# A minibinder against a Lactobacillus aminohydrolase

A phenylalanine on one of the target's helices marks this site, with polar side chains to one side and a largely hydrophobic surface of helix and strand to the other. The target is an aminohydrolase sequence from Lactobacillus plantarum JDM1, and an 86-residue minibinder meets it with two helices and the acidic loop between them.

Target: MNDQELTTWMTAIRHRLHQQPELALHEIHTTALIKQTLTQLGIRILPYSGETGVVAEIGHGEPTIALRTDIDALPLQEKSGLAYASKVNGRMHACGHDFHTAALLGGARLLKAHEADLTGTVRLIFQPGEVVPS

Starting binder: MTREERRKAYKKIVKFVIKIMRRLKKAATKELDDDDDDDGDDAFLFFAMMFMLLALDVVFDNYDENDEENEEDFAEFAVMAFEFFE

All structures and outcomes here are computed rather than measured, and real binding may differ. Each mutant is made from, and compared with, the best design so far, called the incumbent.

## 1. E31L/D34Q

Within the binder, the E31L/D34Q change increases predicted affinity for the target. On the binder's first helix, Glu31 lies against target Thr7 and Thr11, whereas leucine reaches Met10, Thr11, Arg14 and Phe99. Binder Gln34 only grazes the target, where aspartate has no steady contact. Added hydrophobic contact is the likelier cause, although the replacements are not separated. Both are carried forward.

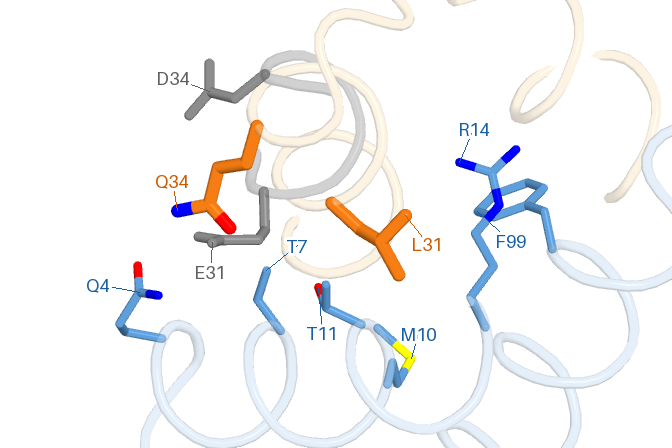
E31L/D34Q, with old side chains gray, new ones orange, and target residues including Met10, Thr11, Arg14 and Phe99 blue. These views use one predicted model apiece and draw its polar contacts as dashes; the text follows the consensus of the predictions, so the two can differ.

## 2. Y10A/F16R

According to the prediction, the Y10A/F16R mutant binds far worse than the incumbent. Binder Tyr10 rests on target Pro63 and Ile65, but alanine scarcely reaches Pro63. Farther along the first helix, Arg16 keeps the phenylalanine's contacts with target Asp117 and Leu118 but loses His114, and the binder shifts. Either lost ring could be responsible.

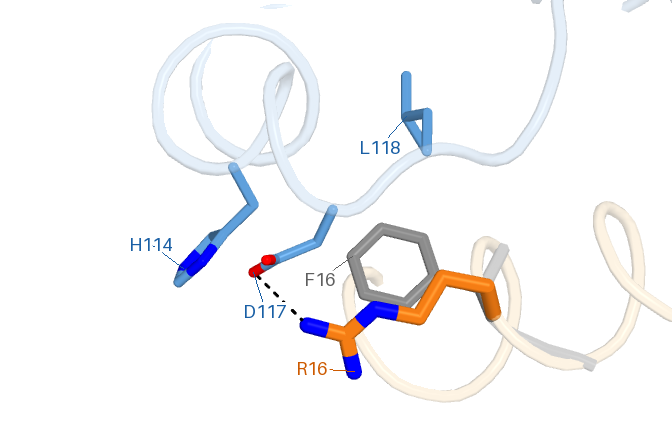
F16R beside target His114, Asp117 and Leu118.

## 3. Y10V

For Y10V, the model expects binding to fall. Valine retains target Pro63 but gives up Ile65, and the distant salt bridge from binder Asp37 to target Arg14 disappears. These losses may contribute, and the incumbent keeps its tyrosine.

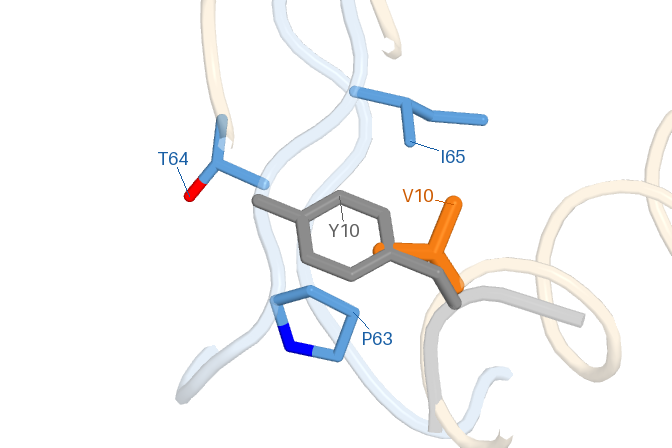
Y10V beside target Pro63, Thr64 and Ile65.

## 4. M50Y/L53M

With M50Y/L53M, computed binding comes out much weaker than for the incumbent. On the binder's second helix, Met50 contacts Leu67 of a target strand, while tyrosine meets target Leu104 instead. Binder Met53 engages target Arg68 more fully than leucine does. A rigid ring may fit poorly where flexible methionine sits, but the pair cannot apportion blame.

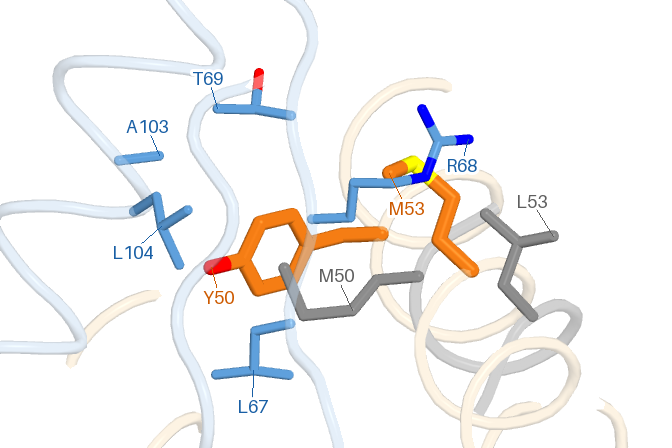
M50Y/L53M near target Leu67, Arg68 and Leu104.

## 5. A27R

What A27R does, in the model, is sharply reduce binding. Binder Ala27 sits against target Leu6, with a backbone hydrogen bond to Thr7. Arginine gains a salt bridge to target Asp3, but that hydrogen bond goes, as does the one from binder Arg23 to the backbone of target Met1. A small side chain probably lets the helices approach closely.

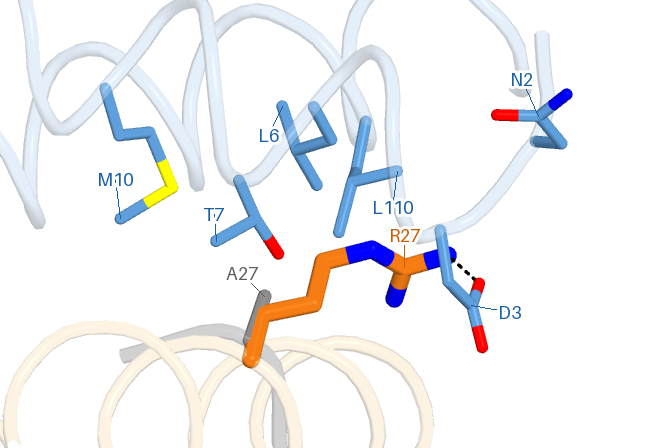
A27R among target Asp3, Leu6 and Thr7.

## 6. Q34L/F46S

The Q34L/F46S change decreases the binder's predicted affinity. Phe46, on its second helix, lies across target His100, Ala103 and Leu104, whereas serine makes no lasting contact. Nearby binder Asp42 and Ala43 also leave target Phe99. Binder position 34 is marginal with either side chain, so removal of the ring is the more plausible cause.

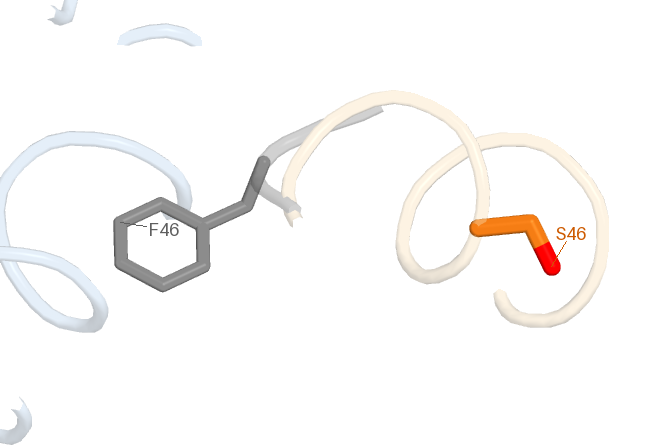
F46S, with the old binder laid onto the new pose and no target residue near enough to draw.

## 7. Y10T

The Y10T mutant is predicted to bind better than the incumbent. Threonine only brushes target Pro63 and Ile65, where tyrosine makes fuller contact. Elsewhere, hydrogen bonds appear from binder Asp57 to the backbone of target Ala66, and from the backbone of binder Asp42 to target His100. Local contacts do not explain why threonine outperforms the similarly sized valine, though its hydroxyl may suit a partly exposed position. Y10T is carried forward.

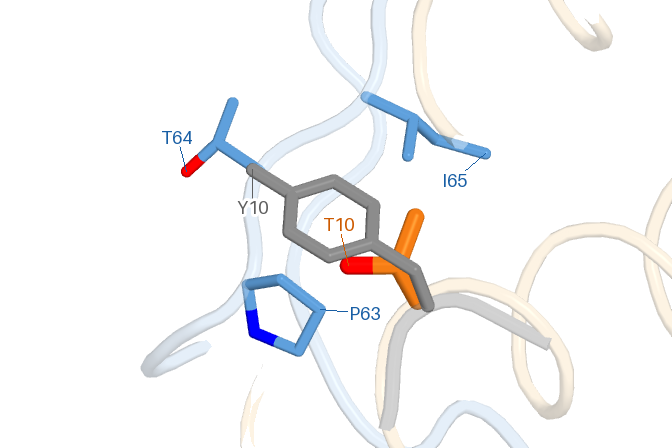
Y10T beside target Pro63, Thr64 and Ile65.

## 8. I20E

For I20E, the model expects binding to fall steeply. Ile20, in the binder's first helix, nestles against target Leu110, Leu111 and His114. Glutamate loses Leu110 and brings a carboxylate to a largely hydrophobic patch, where it probably sheds water without compensation.

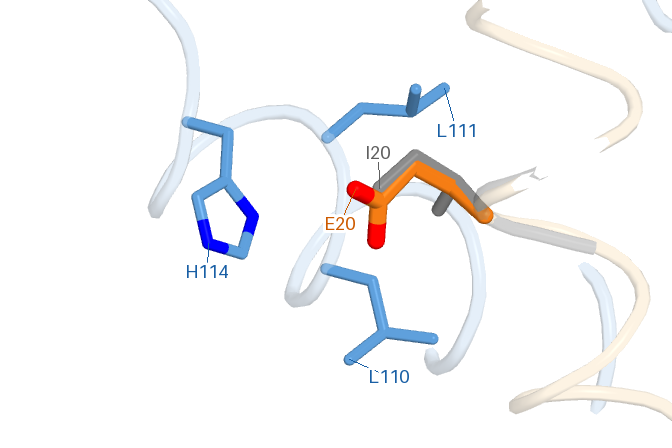
I20E against target Leu110, Leu111 and His114.

## 9. I13N/D57T

With I13N/D57T, modelled binding comes out stronger than for the incumbent. Binder Ile13 touches target Ile65, Leu118, Gly120 and Thr121. Asparagine keeps Ile65 and forms hydrogen bonds with target Thr119, as does the backbone of binder Ala9. On the second helix, Thr57 loses the aspartate's bond to target Ala66 and merely skims the strand. Polar pairing with the target loop may outweigh the lost contacts, though neither replacement is tested alone. Both join the incumbent.

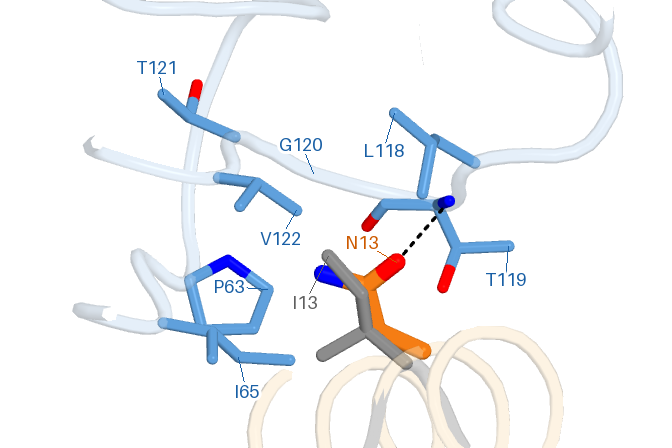
I13N beside target Ile65, Leu118, Thr119, Gly120 and Thr121.

## 10. A28F/M50Y

In essence, A28F/M50Y greatly reduces predicted binding. Binder Phe28 adds target Ala103 to the alanine's contact with Phe99, and binder Tyr50 keeps target Leu67 while hydrogen bonding to the backbone of Arg68. However, binder Asn13 loses its bond to the backbone of target Thr119, and binder Lys30 its bond to target Gln4. The extra bulk may disturb the seating of the whole binder.

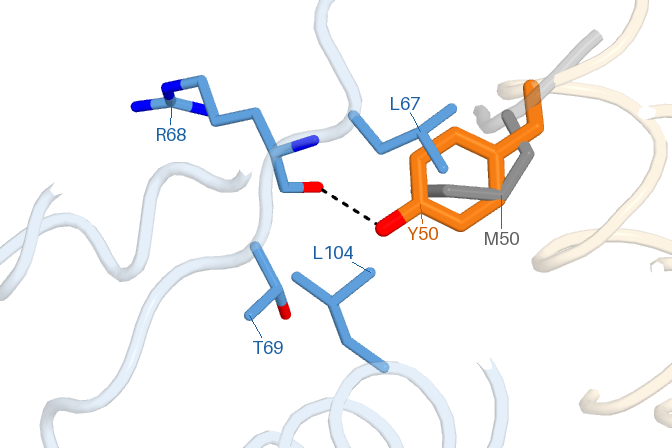
M50Y near target Leu67, Arg68, Thr69 and Leu104.

## 11. K30L

Within the binder, the K30L change leaves predicted affinity about the same. Both side chains touch target Thr7 from the first helix, but leucine cannot make the lysine's hydrogen bond to Gln4. That bond seems to be worth little, perhaps because water competes for it. Lysine stays.

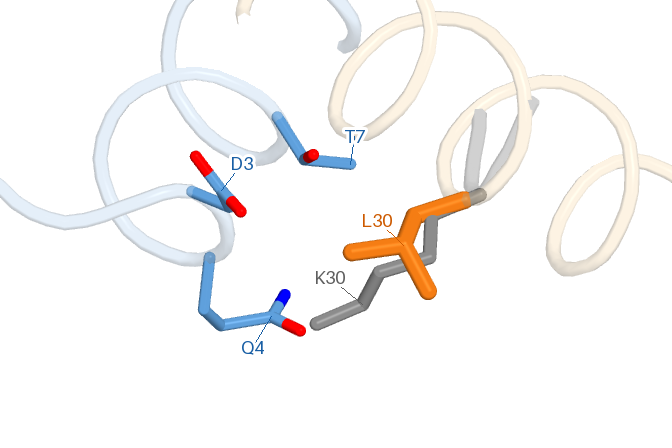
K30L beside target Asp3, Gln4 and Thr7.

## 12. I20E

According to the prediction, I20E, now made in the design carrying I13N/D57T, binds far worse than the incumbent. Glutamate again keeps target Leu111 and His114 and loses Leu110. The same result in two backgrounds supports a preference for a hydrophobic side chain here.

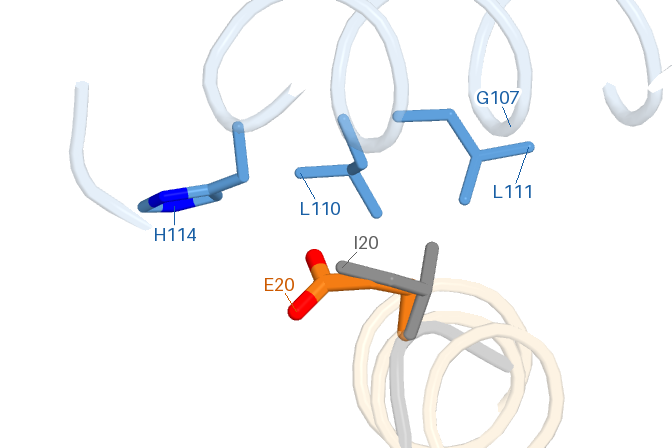
I20E among target Gly107, Leu110, Leu111 and His114.

## 13. R6G/L32N

For R6G/L32N, binding is expected to fall. Early in the binder's first helix, glycine removes the salt bridge from Arg6 to target Glu62. At the far end, Asn32 hardly meets target Phe99, against which leucine rests, and binder Ala28 also loses that ring. Either replacement could account for the decline.

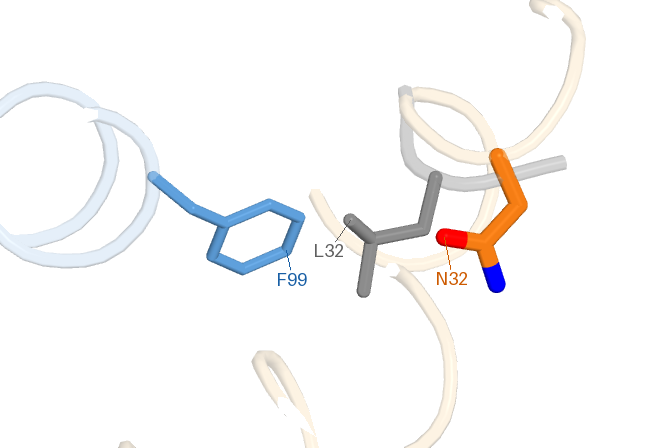
L32N beside target Phe99.

## 14. L31S

With L31S, computed binding comes out far weaker than for the incumbent. Serine makes a hydrogen bond to target Thr11 but abandons the leucine's contacts with Met10, Arg14 and Phe99. This lone replacement suggests that nonpolar bulk matters more here than a hydrogen bond, in agreement with the first mutant.

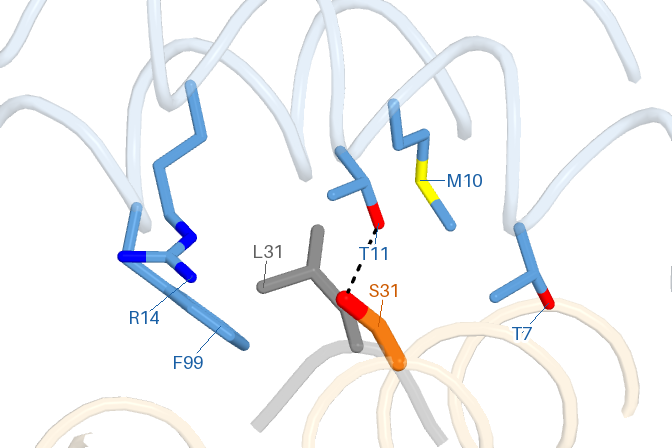
L31S among target Met10, Thr11, Arg14 and Phe99.

## 15. A28P/L32I

What A28P/L32I does is cut predicted binding severely. Binder Ile32 still touches target Phe99, as leucine does, but Pro28 loses the alanine's contact with it. Distant hydrogen bonds to target Thr119 and His15 also go. Proline lacks the amide hydrogen that a helix relies on and may distort this one, although isoleucine could share the blame.

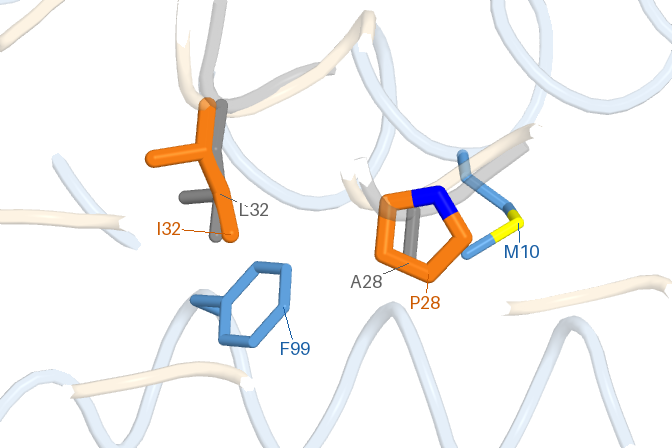
A28P/L32I near target Met10 and Phe99.

## 16. R6M

The R6M change does not appreciably alter the binder's predicted affinity. Methionine trades the arginine's salt bridge with target Glu62 for contact with Glu62 and Pro63. The charge therefore appears dispensable when other contact takes its place. The incumbent retains arginine.

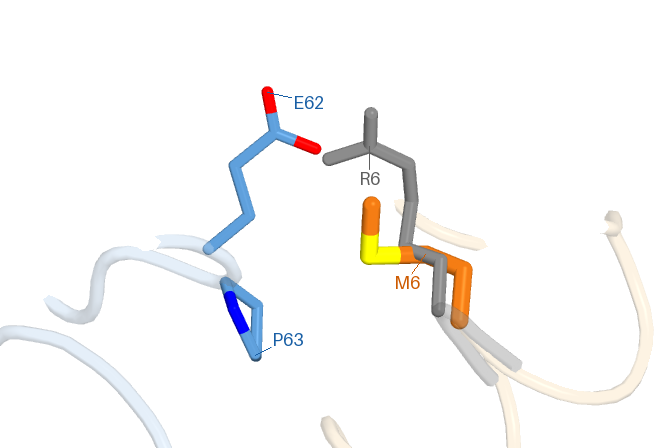
R6M beside target Glu62 and Pro63.

## 17. A9K

The A9K mutant is predicted to bind much like the incumbent. Lysine preserves the alanine's contact with target Pro63 and its backbone hydrogen bond to Thr119, and adds a bond to the backbone of Glu62. Ordering a flexible side chain may cost what that bond gains. Alanine stays.

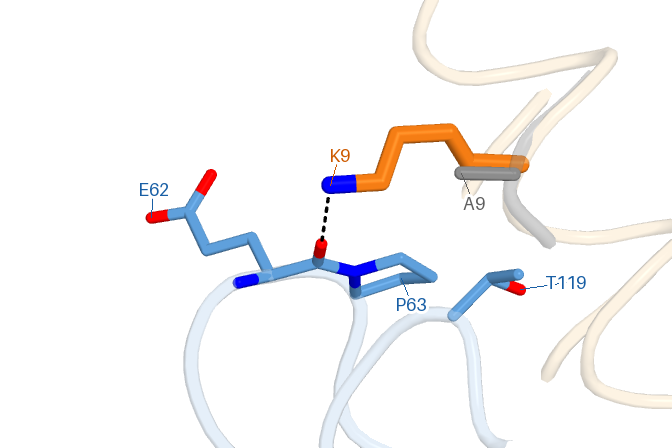
A9K near target Glu62, Pro63 and Thr119.

## What the target wants

The best design is mutant 9, which carries Y10T/I13N/E31L/D34Q/D57T. It is predicted to bind far better than the starting binder, with a confidently modelled interface.

Final binder: MTREERRKATKKNVKFVIKIMRRLKKAATKLLDQDDDDDGDDAFLFFAMMFMLLALTVVFDNYDENDEENEEDFAEFAVMAFEFFE

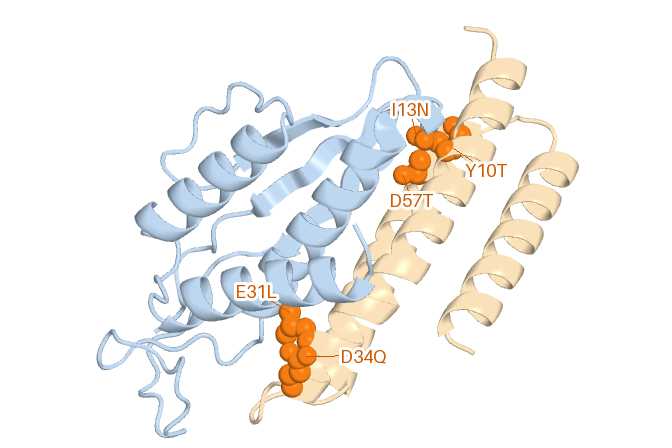
The final complex, with the target pale blue, the binder pale orange and the side chains that differ from the start as orange spheres.

The predictions favor hydrophobic anchors on the binder's first helix, most clearly Leu31 against target Met10 and Phe99, and Ile20 against target Leu110 and Leu111. A small residue is preferred at binder position 27. Paired replacements suggest, less firmly, keeping binder Phe16 and Phe46 aromatic, Leu32 nonpolar, Ala28 small and Met50 flexible.

Near the target's loops, the predictions favor threonine at binder position 10 and, together with Thr57, an Asn13 that bonds to target Thr119. Binder positions 6, 9 and 30 tolerate methionine, lysine and leucine respectively, without gain.

The computed outcomes argue against glutamate or serine at the anchors, valine at binder position 10, arginine at 27, and probably proline at 28 or rings at 28 and 50. On this surface, a new salt bridge or hydrogen bond is not by itself a sign of stronger predicted binding.